# Design review: a nanobody against arsenate reductase

Target, arsenate reductase from Pseudomonadota: MLTIYHNPRCSKSRETLALTEAFAAQHGLELNVVDYQKTPLNRQQLAELHQVLQSEGAVSVTAMVRDNEDEFSALQLSNANDAQLLDALASHPKLLQRPIVRFNQRAAIGRPPELVKAILVAP

Starting nanobody (VHH): EVQLVESGGGLVQPGGSLTLSCAASGFTISTLPLAWYRQAPGKKRELVAFISEVGIPLYMDSVKGRFTISRDNAKNSVYLQMNSLRAEDTAVYYCAAISTRRYKRSWGQGTLVTVSS

Structure prediction before any mutation:
Amino acid sequence: MLTIYHNPRCSKSRETLALTEAFAAQHGLELNVVDYQKTPLNRQQLAELHQVLQSEGAVSVTAMVRDNEDEFSALQLSNANDAQLLDALASHPKLLQRPIVRFNQRAAIGRPPELVKAILVAP
Amino acid sequence: EVQLVESGGGLVQPGGSLTLSCAASGFTISTLPLAWYRQAPGKKRELVAFISEVGIPLYMDSVKGRFTISRDNAKNSVYLQMNSLRAEDTAVYYCAAISTRRYKRSWGQGTLVTVSS
């Protein structure tokens, strides 16, 4: 299953979407495009996504959080542990770093967008 | 009523160029990714070039640097500029509009490109 957590207003997200769409077209795959601000992930889904992101090496929960949002400072997340960060992501979806691509049991953050190529490998 | 019509195929010598065109009717392409595929004799249909709904192009390695995909939403059309053609580029070329839900692609009828001395 191929999923992208996408923000249409983000240029890196649009570029990553194009890479993911081309891969899906090449291999005849269904692509699930999720606007994560309209259809937020819950706490359990975020924890699972973090676990899958580690498939490409160590990825901290901090990497899943946008540290340039006002909410990051307002909630004082620079001192938060992983559990607190996941709770914050569940409560404040715009804190989620994007784009994120998941293909089966592998995932990558598309920053830069080319990083997702490592997980977009033919089944 | 929904149609994709490819044109511009023909016989060309190695090193030559062709421009393929694809006109859509019965639907609007402006919100859809578009692609060119090709099918050589005895082979499976394969992706050649892709262009996203926002105009980001992507190419398979076999054609990168030689082919250029473009779209013109006002003319409801997609194009493939093929340069430095080789014998292995001989195939029937198909344009496709790709649903974002992607259970199906809409296909054209194809246009034959033959690269031969």
């Amino acid at each position: 299953m191929l999923t992208i957590y996408h923000n249409p207003r983000c240029s890196k997200s649009r570029e990553t979407l194009a890479l993911t769409e081309a891969f899906a077209a090449q291999h005849g795959l269904e692509l699930n495009v999720v606007d994560y601000q309209k259809t937020p992930l819950n706490r359990q889904q975020l924890a699972e996504l973090h676990q899958v992101l580690q498939s490409e090496g160590a990825v901290s929960v901090t990497a899943m959080v946008r540290d340039n949002e006002d909410e990051f400072s307002a909630l004082q997340l620079s001192n938060a542990n992983d559990a607190q960060l996941l709770d914050a992501l569940a409560s404040h979806p715009k804190l989620l770093q994007r784009p994120i691509v998941r293909f089966n049991q592998r995932a990558a953050i598309g920053r830069p967008p080319e990083l997702v190529k490592a997980i977009l490998v033919a089944p | 009523e929904v149609q994709l019509v490819e044109s511009g195929g023909g016989l060309v010598q190695p090193g030559g160029s062709l421009t393929l065109s694809c006109a859509a009717s019965g639907f609007t392409i402006s919100t859809l990714p578009l692609a060119w595929y090709r099918q050589a004799p005895g082979k499976k249909r394969e992706l050649v070039a892709f262009i996203s709904e926002v105009g980001i192009p992507l190419y398979m390695d076999s054609v990168k640097g030689r082919f250029t995909i473009s779209r013109d939403n006002a003319k409801n059309s997609v194009y493939l500029q093929m340069n430095s053609l080789r014998a292995e580029d001989t195939a029937v070329y198909y344009c496709a509009a790709i649903s974002t839900r992607r259970y199906k692609r809409s296909w054209g009828q194809g246009t034959l490109v033959t690269v031969s001395s």

The site is a target helix that includes R14 through Q26, together with the following loop at L29 to L31. The helix offers the small side chains of A18, A22 and A25, bordered by acidic E15 and E21. The binder covers it with CDR2 and framework residues, while CDR3 lies by the loop. Numbering is sequential along each chain and follows no antibody scheme.

All structures and effects described here come from computational prediction, not measurement. Each mutant is made from, and compared with, the best design so far, called the parent.

## The helix face and its borders

The first mutant combines F50R and L58Y in CDR2. In the parent, F50 rests on target A18, E21 and A22, and L58 on target A18, L19 and A22. Judged against the parent, the mutant's predicted hold on the target is looser. No reliable binding pose emerges. A charge over the alanines or extra bulk beside them could be responsible, but the edits are not separated.

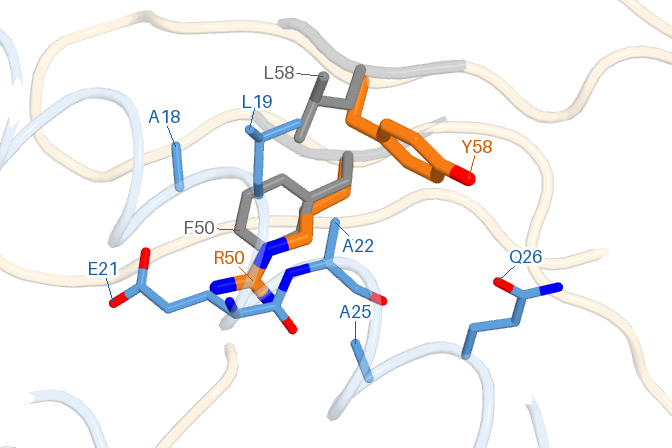
F50R and L58Y laid onto the parent's pose near target A18, L19, E21 and A22, with old side chains gray, new ones orange and target residues blue. Each close-up shows one of several predicted models, with close polar atoms joined by dashes; the description keeps to bonds found in a majority of the models.

F50H changes the same phenylalanine, while R105N replaces a CDR3 arginine that hydrogen-bonds to the backbone of target A25. If you make these edits, predicted binding goes down. The mutant's placement is uncertain, so the more polar ring and the removal of that hydrogen-bond donor both remain possible causes.

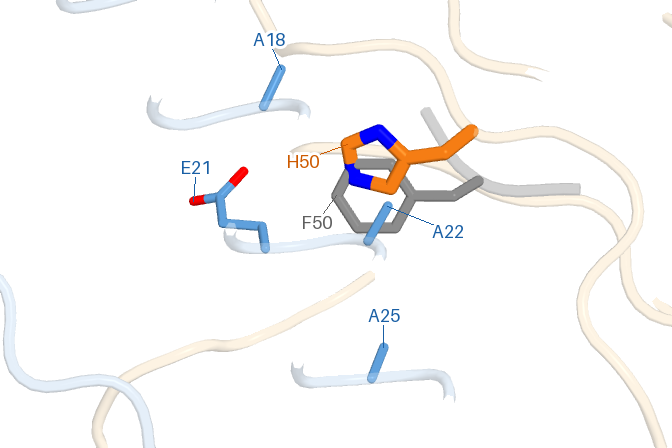
F50H beside target A18, E21, A22 and A25.

I56L exchanges a CDR2 isoleucine lying against target E15 and A18 for its isomer. The edit is predicted to disfavor complex formation. The leucine's contacts cannot be assigned with confidence. Since size and hydrophobicity hardly change, side-chain shape probably matters here.

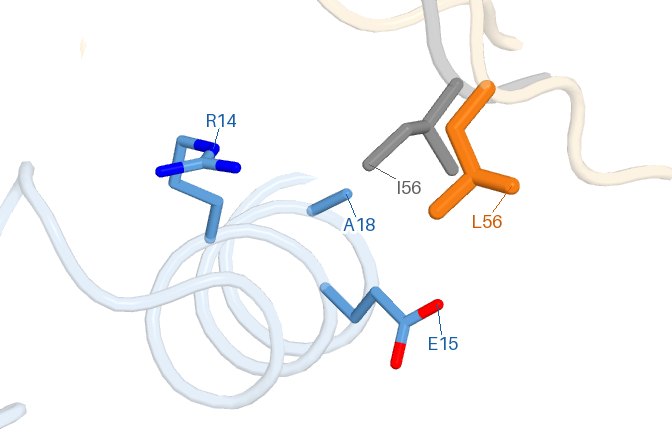
I56L beside target R14, E15 and A18.

P33Y replaces a CDR1 proline that only grazes target E21, and I56D puts an acid where isoleucine meets target E15 and A18. Modelling suggests the pair may render the binder less potent at binding than the parent. There is no dependable pose to inspect. Aspartate could be repelled by target E15, though the bulky tyrosine may also contribute.

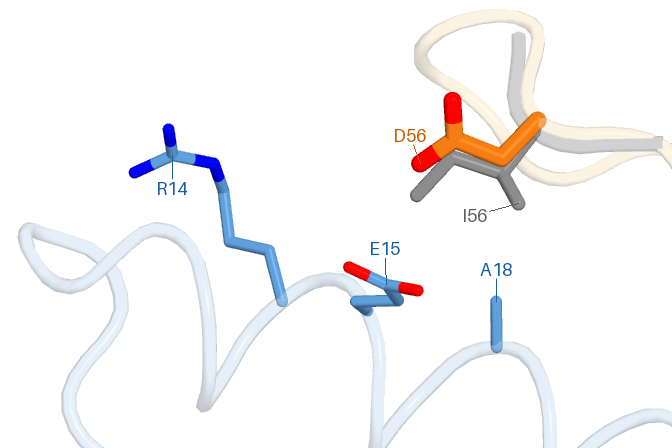
I56D laid onto the parent's pose near target R14, E15 and A18.

I56V shortens that same isoleucine, and T100S trims a CDR3 threonine in marginal contact with target E21 and L31. If the binder undergoes both edits, its complex is expected to form less readily. The binding geometry is unresolved. Valine keeps isoleucine's branching but may fall short of the helix, and an effect of the serine cannot be excluded.

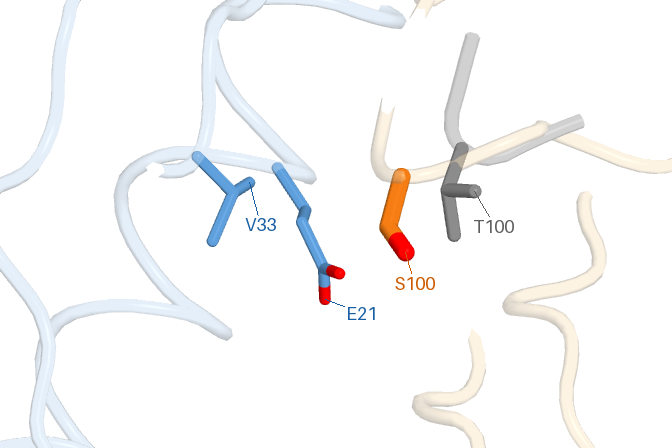
T100S beside target E21 and V33.

F50A removes the ring that covers target A18, E21 and A22. Once it is made, the binder is predicted to grip more loosely than the parent does. No convincing arrangement of the complex is found. A methyl group presumably cannot fill the space above target side chains that are themselves so short.

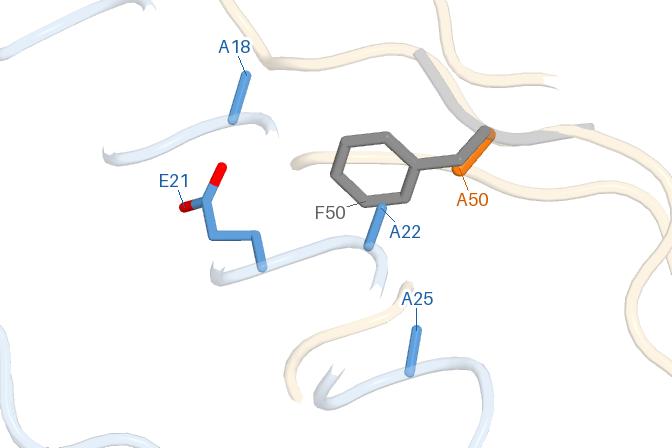
F50A laid onto the parent's pose near target A18, E21, A22 and A25.

F50L offers the same patch a sizeable aliphatic side chain in place of the ring. Against the parent, this mutant's computed hold is looser, and its pose is also in doubt. Hydrophobicity alone appears insufficient. A need for a broad, nonpolar ring would fit all the substitutions at binder position 50.

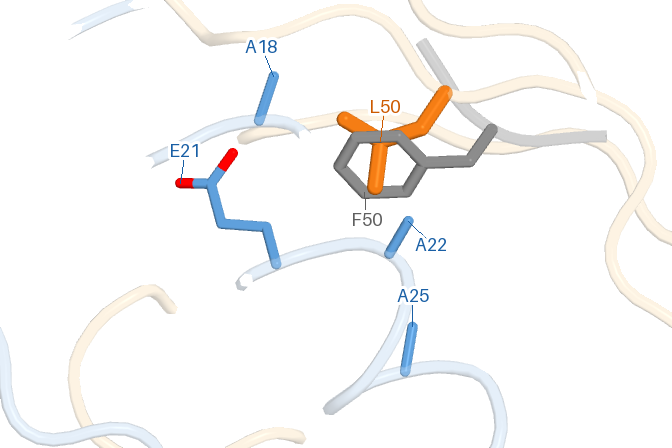
F50L beside target A18, E21, A22 and A25.

E53R reverses a CDR2 charge that sits close to the like charge of target E21, while Y103D replaces a CDR3 tyrosine resting on target E30. Make both edits and modelled binding goes down. The new contacts are too uncertain to read. Any relief near target E21 may be outweighed by placing an acid near target E30, so the value of E53R alone remains open.

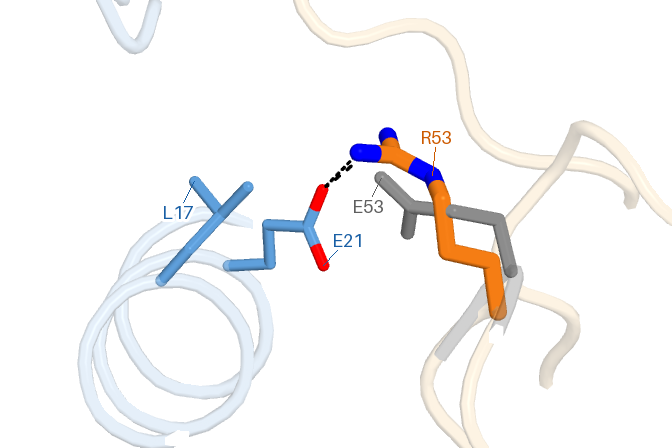
E53R beside target L17 and E21.

## The tip of CDR2

V54Y, still on the starting design, enlarges a valine that has no consistent contact with the target. The prediction is that it strongly favors complex formation. Y54 lies against target R14, and the likely explanation is reach: an aromatic ring can span a gap that valine cannot, and its face suits arginine's long chain and flat, charged end. This mutant becomes the parent.

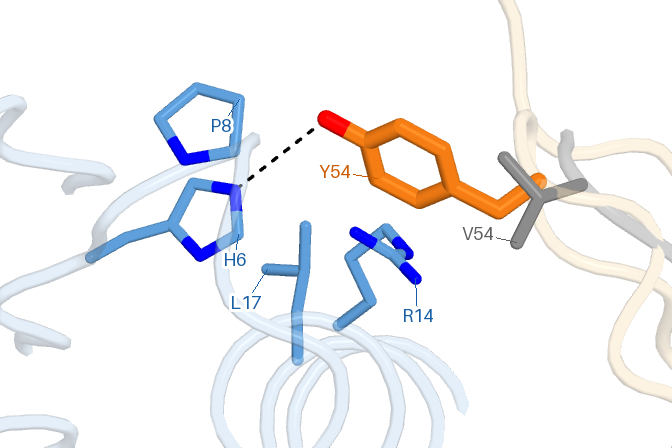
V54Y beside target H6, P8, R14 and L17.

S52L enlarges a serine that sits against target A18, and Y54E replaces the ring on target R14 with an acid. By prediction, the pair may render the binder far less potent at binding than the parent. No trustworthy pose remains. Although glutamate could in principle pair with arginine, losing the ring, crowding the helix with leucine, or both probably count for more.

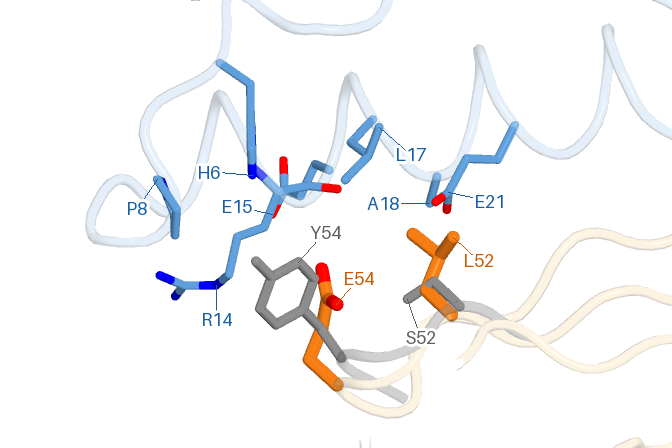
Y54E and S52L laid onto the parent's pose near target R14, E15, L17, A18 and E21.

## CDR3, the target loop and the adjoining helix

Y103K replaces a tyrosine that, in this parent, lies along target G28, L29 and E30. If the binder undergoes this edit, its complex is expected to form about as readily. K103 makes no persistent contact with the target, which suggests that the tyrosine's packing adds little. The parent is retained.

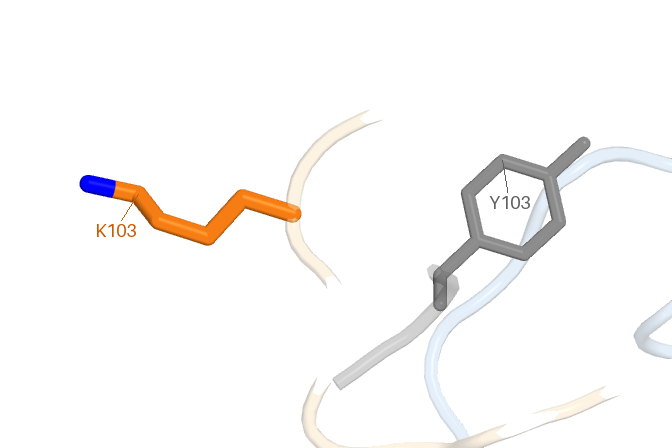
Y103K with the parent laid onto the mutant's pose, and no target residue near enough to be drawn.

T100F alters a threonine that now touches target L31 and shares a backbone-to-backbone hydrogen bond with it. Once the edit is made, the binder is predicted to grip more tightly than the parent does. F100 keeps that bond and nestles against target E21, A24, A25 and L31, while binder L47 gains contact with target A25. The ring appears to fill the largely nonpolar corner between helix and loop. The edit is carried forward.

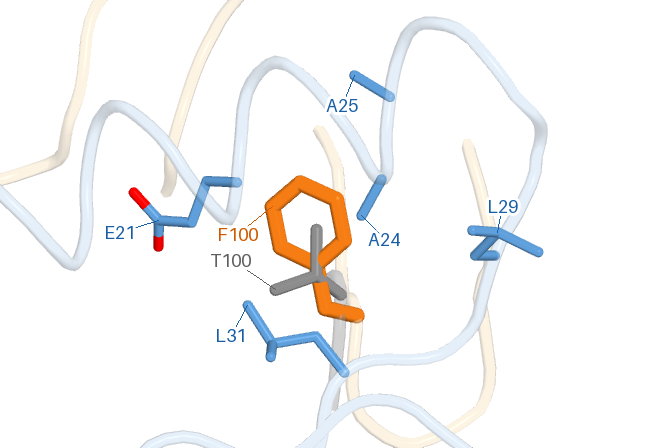
T100F beside target E21, A24, A25, L29 and L31.

F100L puts a smaller hydrophobic residue in that corner, where the ring meets target E21, A24, A25 and L31. Judged against the parent, the modelled hold is looser. L100 preserves the backbone bond and most of the packing, but neither it nor binder L47 touches target A25. Leucine probably fits the space less well than a flat ring, and F100 stays.

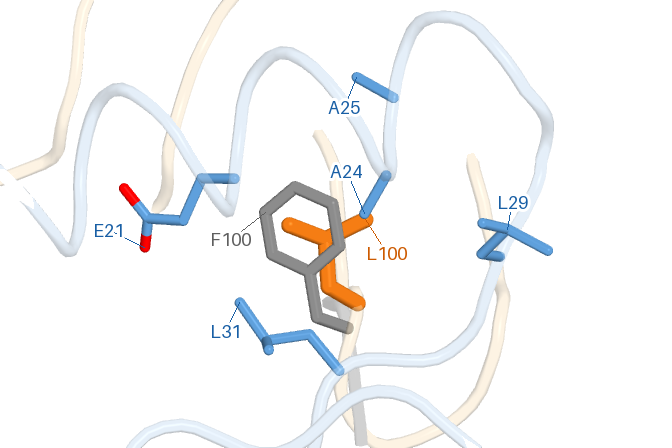
F100L beside target E21, A24, A25, L29 and L31.

L58I reshapes the CDR2 residue over target A18, L19 and A22, and R102T replaces a CDR3 arginine that just brushes target E30. If you make these edits, predicted binding stays put. I58 meets the same helix residues, and T102 has no lasting target contact. The packing seems equivalent and the arginine dispensable. Neither edit is kept.

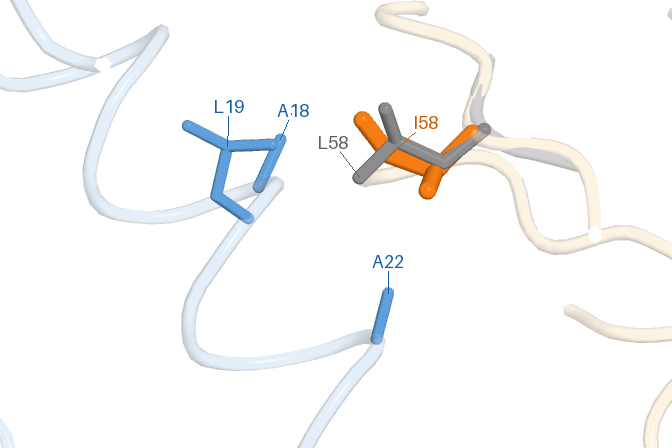
L58I beside target A18, L19 and A22.

The next mutant pairs Y103K with R105I. The parent's Y103 lies along target G28, L29 and E30, while its R105 makes only glancing contact with target A25. Together the edits are computed to favor complex formation. K103 rests against target E30 and forms a salt bridge with it, and I105 has no stable partner on the target. Binder F100 loses its contact with target A25 and its backbone bond to target L31.

The charge pairing may help, but Y103K alone made no clear difference in an earlier parent and R105I is not tested alone, so neither can take the credit. Both are carried forward.

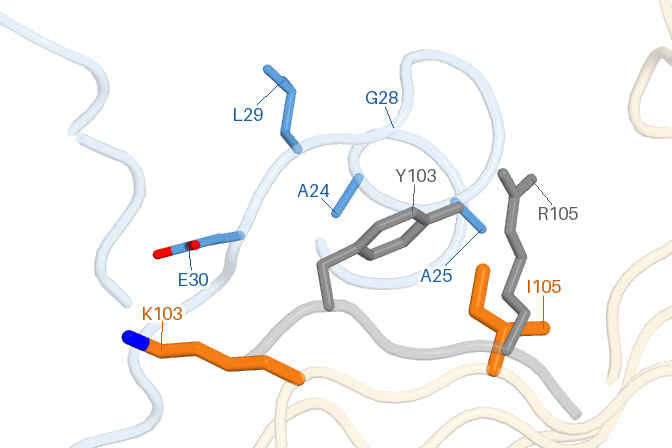
Y103K and R105I beside target A24, A25, G28, L29 and E30.

F100L is now made in this new parent, where the ring touches target E21, A24 and L31. The computation indicates that it may render the binder far less potent at binding. L100 reaches those residues and target A25 too, so its own contacts do not explain the drop. Elsewhere, binder L58 loses target A22 and binder M60 loses target Q26. The ring may help seat the whole binder along the helix, and it is retained.

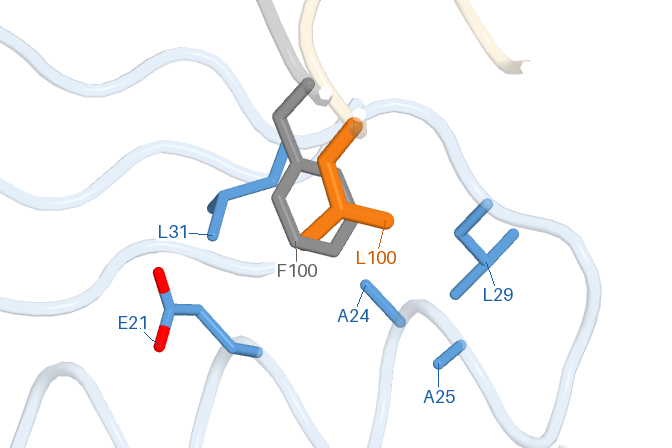
F100L in the parent carrying K103 and I105, beside target E21, A24, A25, L29 and L31.

K103Q removes the positive charge paired with target E30. With this edit, the complex is expected to form as readily as the parent's. Q103 still lies against target E30 and hydrogen-bonds to the backbone of target L31. Either one polar interaction compensates for the other, or the salt bridge contributes little. The parent keeps K103.

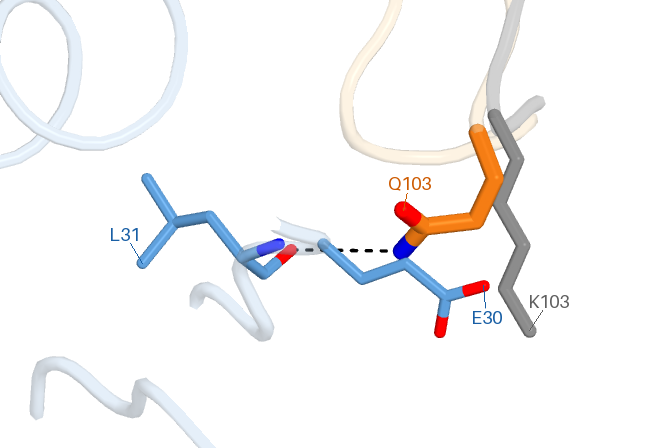
K103Q beside target E30 and L31.

## CDR2 along the helix

L58V shortens the side chain covering target A18, L19 and A22. Once it is made, the binder is predicted to grip about as tightly as the parent does. V58 reaches the same residues, so a smaller aliphatic group seems sufficient. Binder E53 is also no longer close to target E21, with no evident net benefit. The edit is not adopted.

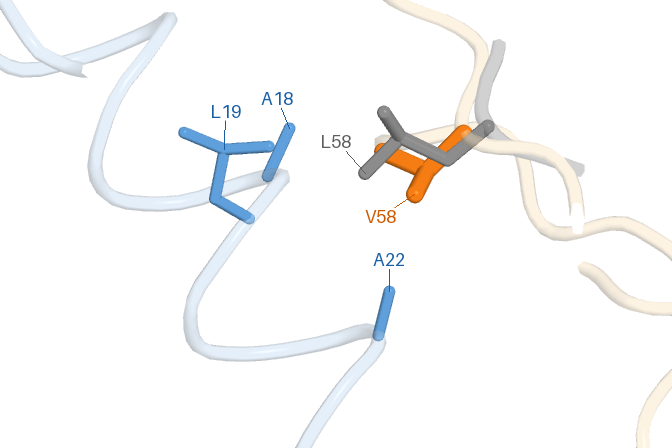
L58V beside target A18, L19 and A22.

Y54F removes the hydroxyl from the ring resting on target R14. Judged against the parent, the predicted hold is neither firmer nor looser. F54 maintains the contact, suggesting that the ring does the work and the hydroxyl is optional. Y54 stays.

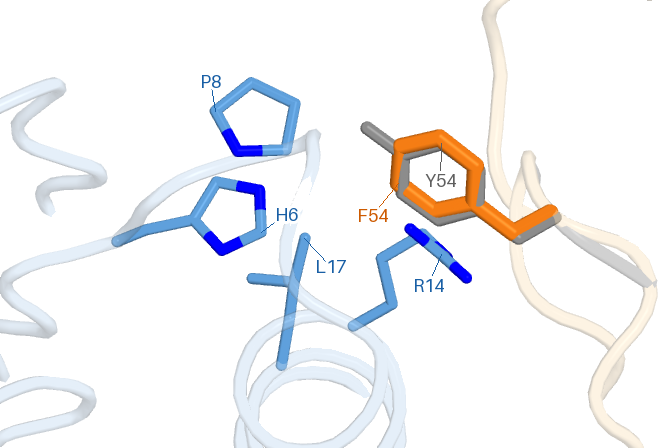
Y54F beside target H6, P8, R14 and L17.

## The interface as a whole

The best design in the series carries V54Y, T100F, Y103K and R105I. Its predicted binding is far better than the starting design's, and its interface is modelled with confidence.

Its sequence: EVQLVESGGGLVQPGGSLTLSCAASGFTISTLPLAWYRQAPGKKRELVAFISEYGIPLYMDSVKGRFTISRDNAKNSVYLQMNSLRAEDTAVYYCAAISFRRKKISWGQGTLVTVSS

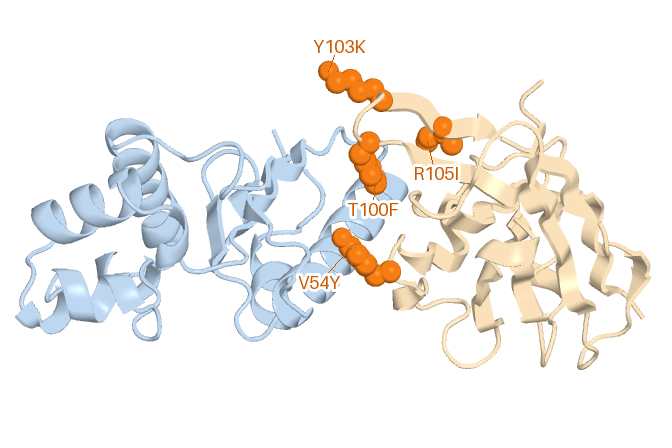
The final complex, with the target pale blue, the binder pale orange and side chains that differ from the start shown as orange spheres.

The predictions favor a largely nonpolar binder surface with aromatic rings spaced along the target helix: tyrosine or phenylalanine at binder position 54 against target R14, F50 over target A18 and A22, and F100 between target A24 and L31. Among the binder's aliphatic residues, position 56 does best with isoleucine, whereas 58 accepts leucine, isoleucine or valine. Framework Y37 bonds to the backbone of target A25, and framework L47 and M60 meet target Q26, though none of these is varied.

By the target loop, the predictions favor binder K103 together with I105, and glutamine serves about as well at 103. They argue against shrinking the rings at binder positions 50 and 100, even to leucine. Acids at binder positions 54, 56 or 103, polar replacements at 50 and added bulk at 52 also look best avoided, although that evidence comes only from paired edits.